The starting design is an antibody Fv modelled against a bacterial YgiT-type zinc finger domain-containing protein. Its heavy chain (HC) covers a target helix and the neighbouring strand, while its light chain (LC) sits at the start of that helix and reaches the target's N-terminal loop. All structures and effects on binding described here are computed, and none has been measured.

Target sequence: MKQCTFCKGTAQEGLSTFTADLGDCIVIIRNVPSHICEQCGETYYTTEVMQQVYRIVQSVRETMSEITVVNYRPAA

Starting design: VH: QVQLVQSGAEVKKPGASVKVSCKAFGYNFEDSIIHWVRQAPGQGLEWVGWIWILVNQANYAQKFQGRVTMTRDTSISTAYMELSRLRSDDTAVYYCARDNPPEAHFDIWGQGTMVTVSS VL: DIQMTQSPSSVSASVGDRVTIACRASESIGKRLNWYQQRPGKAPQLLIYAASSLASGVPSRFSGSGSGTDFTLTINSLQPEDFATYYCQQTYDMFVTFGGGTKLEIK

Predicted complex (target, then binder):
């Protein structure tokens, strides 16, 4: 059980939505495996998940779409 | 060729703020995550936070929440760390370091910036 | 936060000696553990990533091992340039933590 980095609450495993505005496009990644604080609602990821979010964002930017919505998928 | 070059040493009074810069050379700055790590004299390494350059989003260690802000200017390939409400125990060398995805390890470090906080 | 405990805090050794430094994580981190070397007055340099992989340009006298919570850095046949401080770093989650460091001094 992990302590929240923003408050003294407890973080639980769950799914969250990542959103970023890159200027030339908006990317939305649904169903990202996350630790979610029960008290304040802040979310964070393991490094493995963060690295995959990073890869997805980079690949979506290359598609030239103004808005992209995808589901999180684990790295192969 | 790949390097991070930081701004010069700073001397500050308690209660002031400091803004340290970290300029990247030799790689595509927007592809990186920049971490900030500090080291008080004679002490170990302490992680301050990171900034994801492309999306301009940052995460901070709990100890620094509310006092630190990490920003960047992609037009000049420069990351910044600003620490406010300084106290004497903020005296440290502050390093920036590049995260080398996907491995999450710091392969390139800046030379460090000494920040001294004294009355 | 994942706590990283290094031991010993310091060690004295001679050129040619073999030294082992330990690092323990407060919870399992798999093999997501890096080692750094820091010489006096210099920035840290990556030695080992993923518990046992040598970074580019690192001499083969350095090796890392371990998985889960217990990790070691081994330096075979110490050289004069190896007298430095060594830090472990967990890479399991995005809230980075370092061990307290191990200072390797010349006897």
């Amino acid at each position: 059980m992990k302590q929240c980095t923003f408050c003294k609450g407890t973080a639980q495993e769950g799914l969250s939505t990542f959103t970023a505005d890159l200027g030339d496009c908006i990317v939305i990644i649904r169903n990202v495996p996350s630790h979610i604080c029960e008290q304040c609602g802040e979310t964070y990821y393991t490094t493995e998940v963060m690295q995959q979010v990073y890869r997805i964002v980079q690949s979506v930017r290359e598609t030239m779409s103004e808005i992209t919505v995808v589901n999180y998928r684990p790295a192969a | 060729q790949v390097q991070l070059v930081q701004s010069g040493a700073e001397v500050k009074k308690p209660g002031a703020s400091v803004k340290v810069s970290c300029k990247a050379f030799g790689y595509n700055f927007e592809d990186s995550i920049i971490h900030w790590v500090r080291q008080a004299p004679g002490q170990g390494l302490e992680w301050v936070g990171w900034i994801w350059i492309l999306v301009n989003q940052a995460n901070y260690a709990q100890k620094f929440q509310g006092r630190v802000t990490m920003t960047r200017d992609t037009s000049i390939s420069t990351a910044y760390m600003e620490l406010s409400r300084l106290r004497s125990d903020d005296t440290a060398v502050y390093y920036c370091a590049r995260d080398n995805p996907p491995e999450a390890h710091f392969d390139i470090w800046g030379q460090g910036t000494m920040v001294t906080v004294s009355s | 936060d994942i706590q990283m405990t290094q031991s010993p805090s310091s060690v004295s050794a001679s050129v040619g000696d073999r030294v082992t430094i330990a690092c323990r994580a407060s919870e399992s981190i798999g093999k997501r553990l890096n080692w750094y070397q820091q010489r006096p007055g210099k920035a840290p340099q990556l030695l080992i990533y993923a518990a046992s992989s040598l970074a580019s340009g690192v001499p083969s006298r350095f090796s890392g091992s371990g998985s889960g919570t217990d990790f070691t850095l081994t330096i075979n046949s110490l050289q004069p340039e190896d007298f430095a401080t060594y830090y472990c770093q967990q890479t399991y989650d995005m809230f980075v933590t370092f061990g307290g460091g191990t200072k390797l001094e010349i006897k």

Residues are numbered sequentially along each chain, not by an antibody scheme. Binder residues carry HC or LC, and unprefixed residues belong to the target.

In CDR-H2, HC W52 lies against a hydrophobic patch of F18, M50, V53, Y54 and V57, with HC W50, HC L54 and HC V55 nearby. HC Q57 hydrogen-bonds to the strand backbone at T19. Along the helix, acidic CDR-H1 residues meet Q58 and R61, and CDR-H3 prolines meet Q51, Y54 and R55. The CDR-L3 backbone hydrogen-bonds to T47. Each round is compared with the template, meaning the best design so far.

Round 1 combines HC S32->K, HC W52->F and LC M94->Y, and predicted affinity falls sharply. The smaller ring of HC F52 keeps F18, M50 and Y54 but gives up V53 and V57, and HC Q57 loses its bond to T19. HC K32 only grazes Y54, while LC Y94 adds K2, H35 and T46. Poorer coverage of the hydrophobic patch is a plausible cause, though no substitution is isolated.

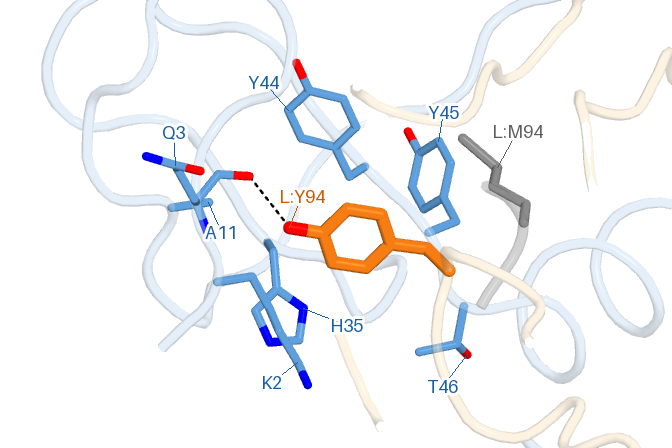
LC M94->Y near K2, H35, Y44, Y45 and T46, with the old side chain in gray, the new one in orange and target residues in blue. The close-ups each come from a single predicted structure, whose polar contacts are dashed; the description keeps to bonds found in a majority of the models.

In round 2, HC P102->G, LC E27->K and LC Y92->V lower predicted affinity. The Fv adopts a different pose, without the salt bridge from LC E27 to K2 or the backbone bonds from LC Y92 to T47. HC G102 merely brushes the helix, where proline rested on Q51 and R55. Both charge reversal and a more flexible loop may contribute.

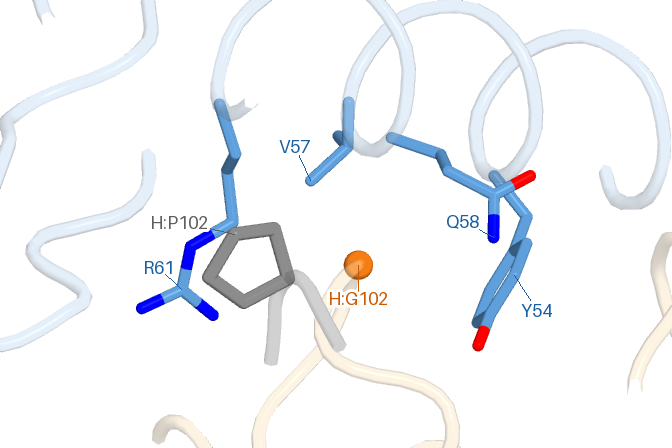
HC P102->G with Y54, V57, Q58 and R61, the old binder overlaid on the new pose.

Round 3 introduces HC D31->S, HC E103->T, LC E27->R and LC Y92->H. Predicted affinity falls. HC S31 keeps the backbone bond to Y54 but not the hydrogen bond to Q58, and LC R27 puts a positive charge beside K2, probably turning attraction into repulsion. LC H92 retains the bonds to T47 but leaves T46, while HC T103 remains peripheral.

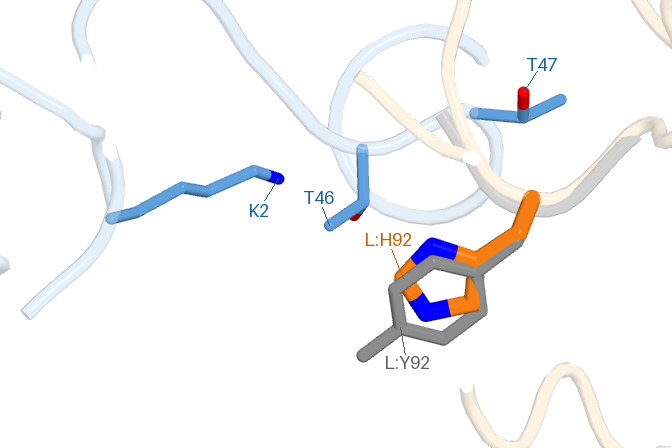
LC Y92->H beside K2, T46 and T47.

With HC L54->H, LC Y92->I, LC D93->S and LC F95->I in round 4, predicted affinity falls. The pose changes, and HC H54 lies against F18 instead of L22 and R61. The substituted CDR-L3 residues lose their hold on T5, Y44, T46 and T47. The contacts do not reveal which substitution drives the move.

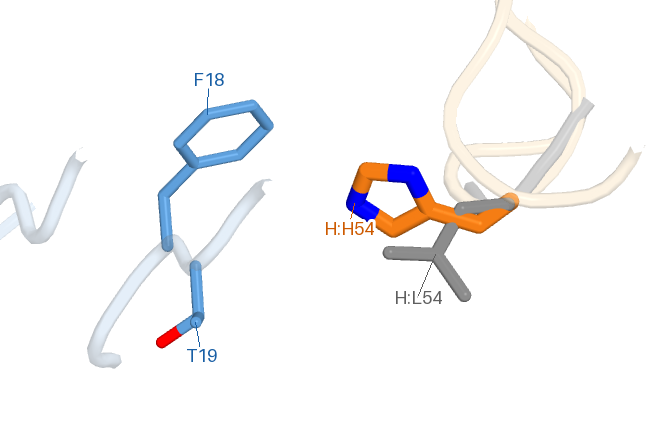
HC L54->H with F18 and T19, the old binder overlaid on the new pose.

Round 5 makes HC L54->W, HC P101->I and LC D93->S, and predicted affinity falls steeply. The original residues contact L22 and R61, Y54, and T47, respectively, but the variant cannot be placed reliably. Tryptophan may be too bulky beside L22 and R61, although no new contacts are available to support that.

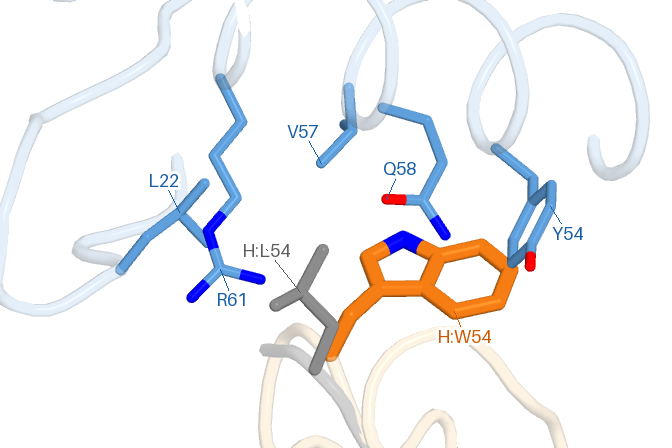
HC L54->W near L22, V57 and R61, the variant overlaid on the template's pose.

Round 6 tests HC V55->Y alone and brings a large fall in predicted affinity. Valine fits against A20 and L22, whereas the tyrosine variant has no dependable binding position. This suggests that the site along the strand cannot accommodate a large aromatic ring.

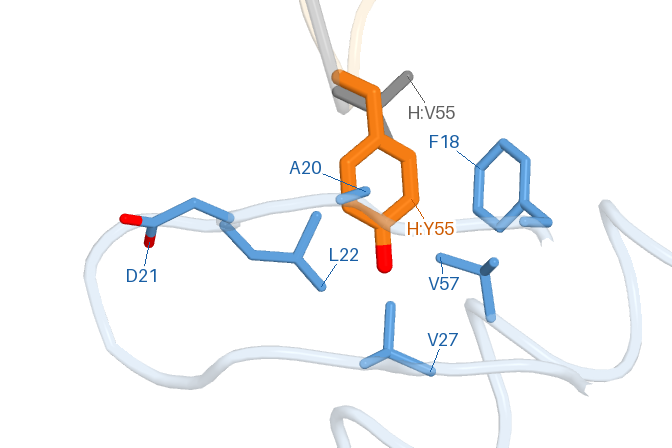
HC V55->Y near F18, A20 and L22, the variant overlaid on the template's pose.

Round 7 tests HC P102->L alone, and predicted affinity rises. Leucine preserves the backbone bond to Q51 and the contact with R55, and trades packing on Q51 for Y54. New backbone bonds join HC P101 to Q51 and LC M94 to Y45, while LC R32 leaves E48. The longer aliphatic side chain probably suits the Y54 ring, and removing a proline may let the loop adjust. This variant becomes the template.

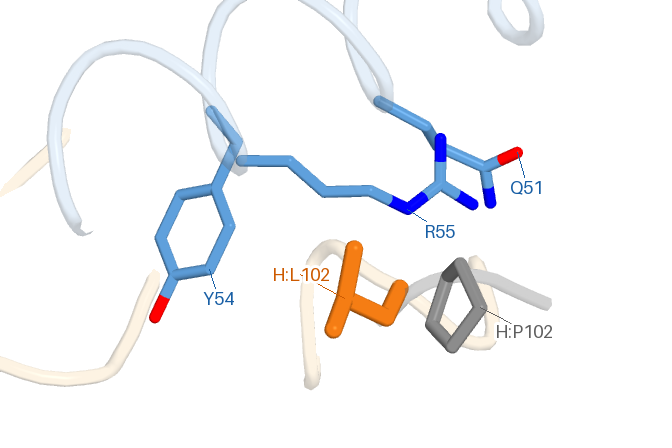
HC P102->L beside Q51, Y54 and R55.

In round 8, HC I33->F, HC P101->I and LC R32->Y raise predicted affinity. HC I33 scarcely reached M50, but phenylalanine lies against both M50 and Y54, and HC D31 gains a salt bridge to R61. HC I101 keeps the template's contacts with Q51 and Y54, as LC Y32 does with T47 and Q51. Fuller hydrophobic coverage may explain the gain, but it belongs to the set, and all three are carried forward. HC I101, also present in round 5, is thus tolerated in this setting.

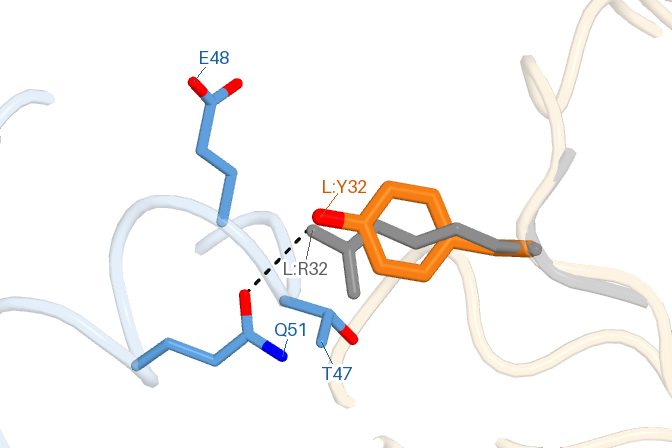
LC R32->Y beside T47, E48 and Q51.

Round 9 applies HC V55->I, LC D93->T and LC F95->P, and predicted affinity falls sharply. HC I55 adds contact with F18, but HC Q57 loses T19. LC T93 lacks the backbone bond to T47, and LC P95 keeps T5 while losing F6 and Y44. Proline may distort CDR-L3 as well as offering less surface.

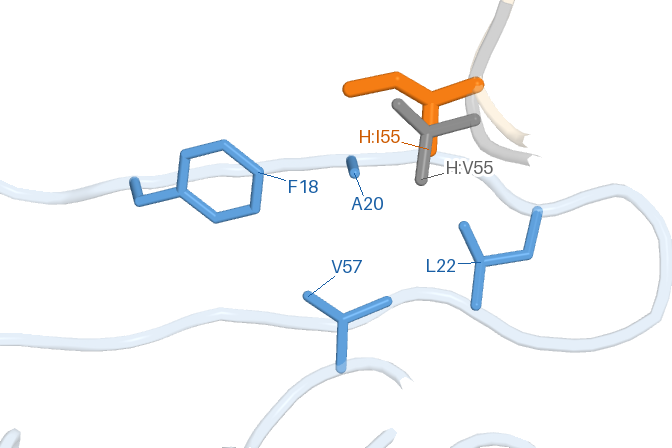
HC V55->I among F18, A20, L22 and V57.

After HC E30->T, HC V55->I, HC Q57->K and LC D93->T in round 10, predicted affinity falls. HC T30 loses the salt bridge to R61 and HC K57 the bond to T19, while HC I55 again adds F18. LC M94 shifts from Y44 and Y45 to T47 and M50. Here LC T93 keeps its bond to T47, so threonine need not break it.

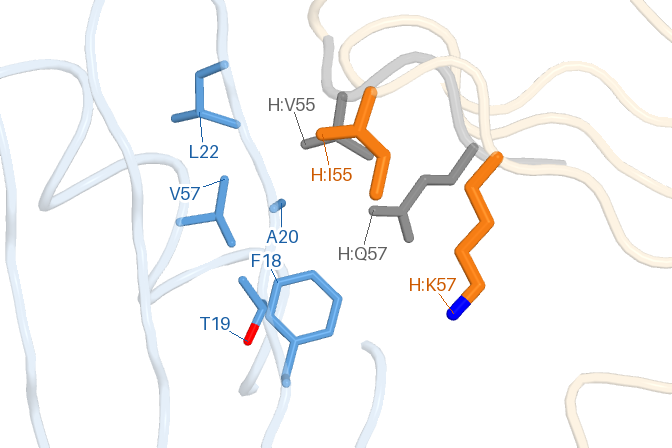
HC V55->I and HC Q57->K beside F18, T19, A20 and L22.

Round 11 brings HC Q57->E, LC D93->T and LC V96->W, with a steep fall in predicted affinity. No trustworthy pose emerges, so any explanation is tentative. Glutamate lacks the amide donor that glutamine can offer the T19 backbone, and tryptophan adds bulk where LC V96 had no stable target contact.

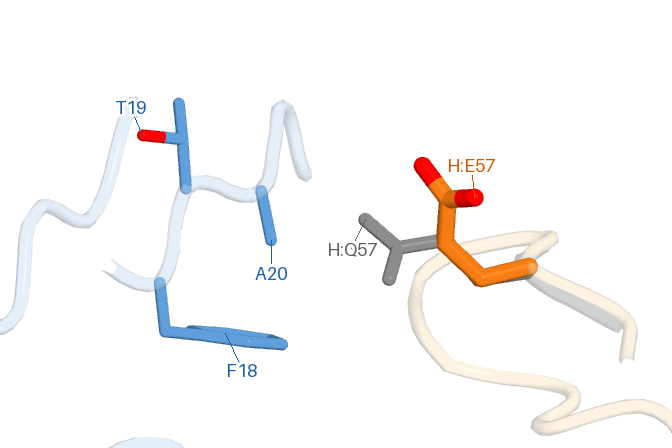
HC Q57->E near F18, T19 and A20, the variant overlaid on the template's pose.

Round 12 combines HC W52->L, HC L54->E and LC M94->Y. Predicted affinity falls far below the template's. The replaced residues sat against the hydrophobic patch, R61, and Y44 and Y45, respectively, and the variant's placement is too uncertain to assign new contacts. Shrinking the central side chain and adding a charge beside it plausibly undermines CDR-H2 packing.

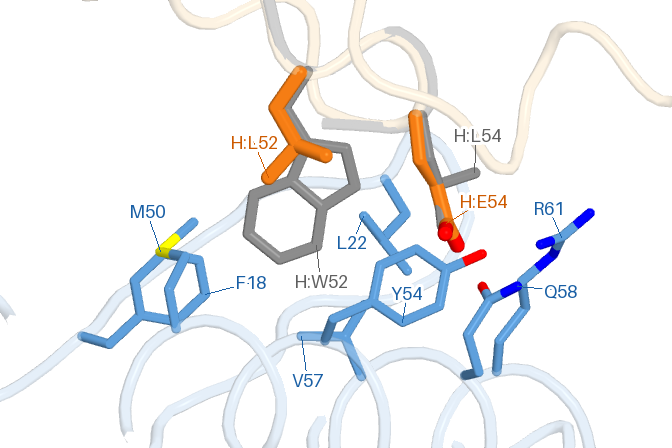
HC W52->L and HC L54->E near F18, L22, M50, Y54 and R61, the variant overlaid on the template's pose.

In round 13, the single substitution HC Q57->Y lowers predicted affinity. Tyrosine forfeits the bond to the T19 backbone and finds no lasting partner. Further away, HC D31 loses its bonds to Y54 and R61, and HC F33 leaves Y54. The glutamine amide therefore seems to help seat the heavy chain as a whole.

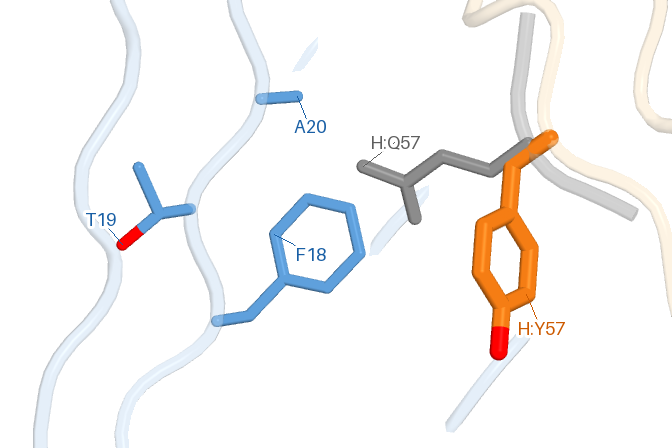
HC Q57->Y beside F18, T19 and A20.

Round 14 makes HC W52->L, HC Q57->I, HC I101->S and LC F95->N, and predicted affinity falls sharply. HC L52 and HC S101 only skim Y54, HC I57 makes no bond to T19, and LC N95 gives up the packing on T5, F6 and Y44. Losing nonpolar contact in several loops at once probably accounts for much of the drop.

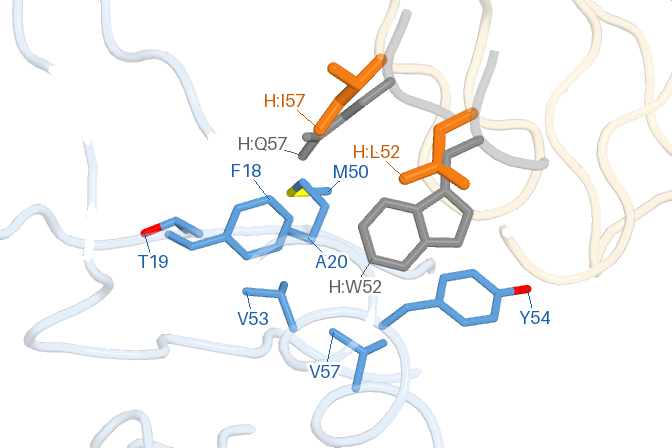
HC W52->L and HC Q57->I with F18, T19, M50, V53, Y54 and V57.

Round 15 tests HC E30->T alone, and predicted affinity is essentially unchanged. Its salt bridge to R61 disappears, as does the contact of HC F33 with Y54. The bridge appears dispensable, perhaps because HC D31 also pairs with R61, which points to the other substitutions as the cause in round 10. The template keeps HC E30.

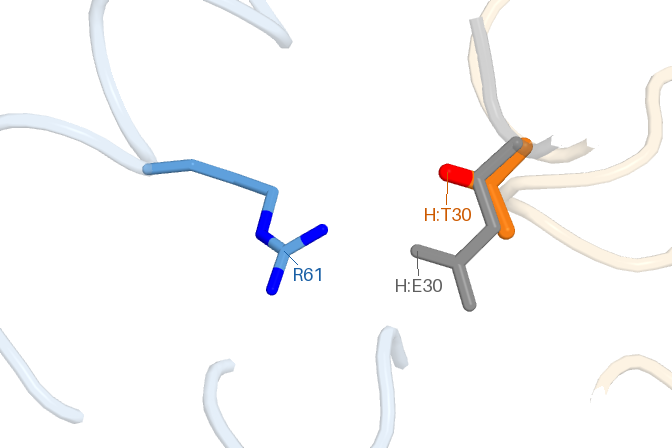
HC E30->T beside R61.

With HC A58->T, HC N100->D, LC Y92->F and LC F95->L in round 16, predicted affinity rises. LC F92 keeps the backbone bonds to T47 but leaves T46, and LC L95 keeps T5 and Y44 but leaves F6. Neither HC position has a stable target contact before or after. Elsewhere, HC Q62 gains a bond to the C4 backbone, HC L54 meets L22 and HC L102 rests on Q51, while HC F33 leaves Y54 and LC M94 loses Y44 and its bond to Y45. These mixed changes do not clearly explain the gain. All four substitutions are kept.

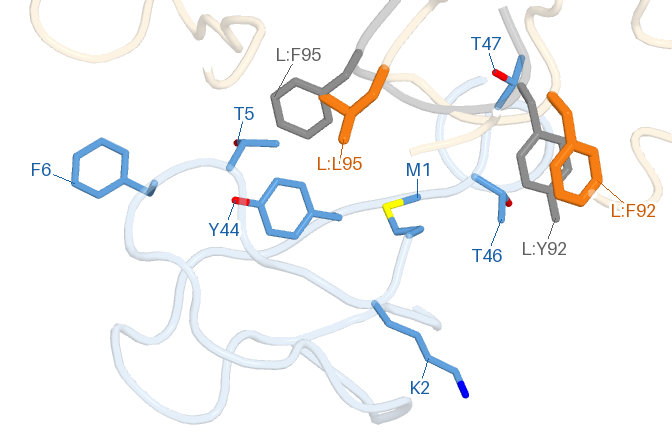
LC Y92->F and LC F95->L with T5, F6, Y44, T46 and T47.

The round 16 design is the best overall, with predicted affinity far above that of the start and a confidently modelled interface. It carries HC I33->F, HC A58->T, HC N100->D, HC P101->I, HC P102->L, LC R32->Y, LC Y92->F and LC F95->L.

Final design: VH: QVQLVQSGAEVKKPGASVKVSCKAFGYNFEDSFIHWVRQAPGQGLEWVGWIWILVNQTNYAQKFQGRVTMTRDTSISTAYMELSRLRSDDTAVYYCARDDILEAHFDIWGQGTMVTVSS VL: DIQMTQSPSSVSASVGDRVTIACRASESIGKYLNWYQQRPGKAPQLLIYAASSLASGVPSRFSGSGSGTDFTLTINSLQPEDFATYYCQQTFDMLVTFGGGTKLEIK

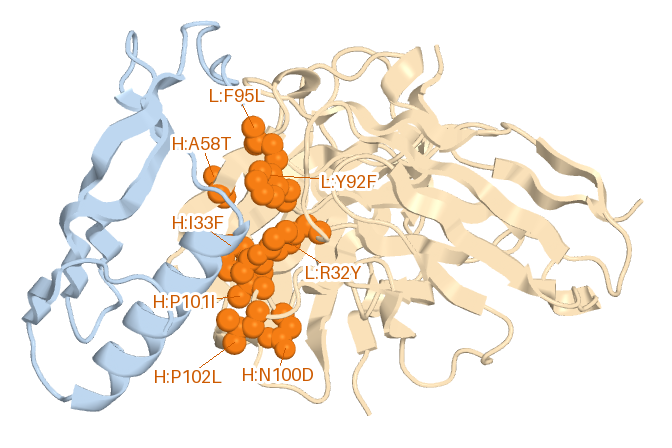
The whole final complex, with the target in pale blue, the binder in pale orange and side chains that differ from the start as orange spheres.

The predictions favor a binder that covers the target's hydrophobic helix face and the adjacent strand. HC W52 is the centre of that cover, supported by aromatic HC F33 and HC W50 at M50 and by aliphatic HC I101 and HC L102 at Y54. Of these, only HC L102 has a benefit shown in isolation. Along the strand, single substitutions favor compact HC V55 and hydrogen-bonding HC Q57 over tyrosine. The best designs also keep HC L54 beside R61, acidic HC D31 near Q58 and R61, the CDR-L3 backbone bonded to T47, and leucine or phenylalanine at LC 95 against T5 and Y44. The charge at HC 30 appears optional.

The predictions most clearly disfavor tyrosine at HC 55 or HC 57. On the weaker evidence of combined substitutions, they also argue against shrinking HC W52, placing aromatic or charged residues at HC 54, putting a positive charge at LC 27 near K2, and using proline or a small polar residue at LC 95.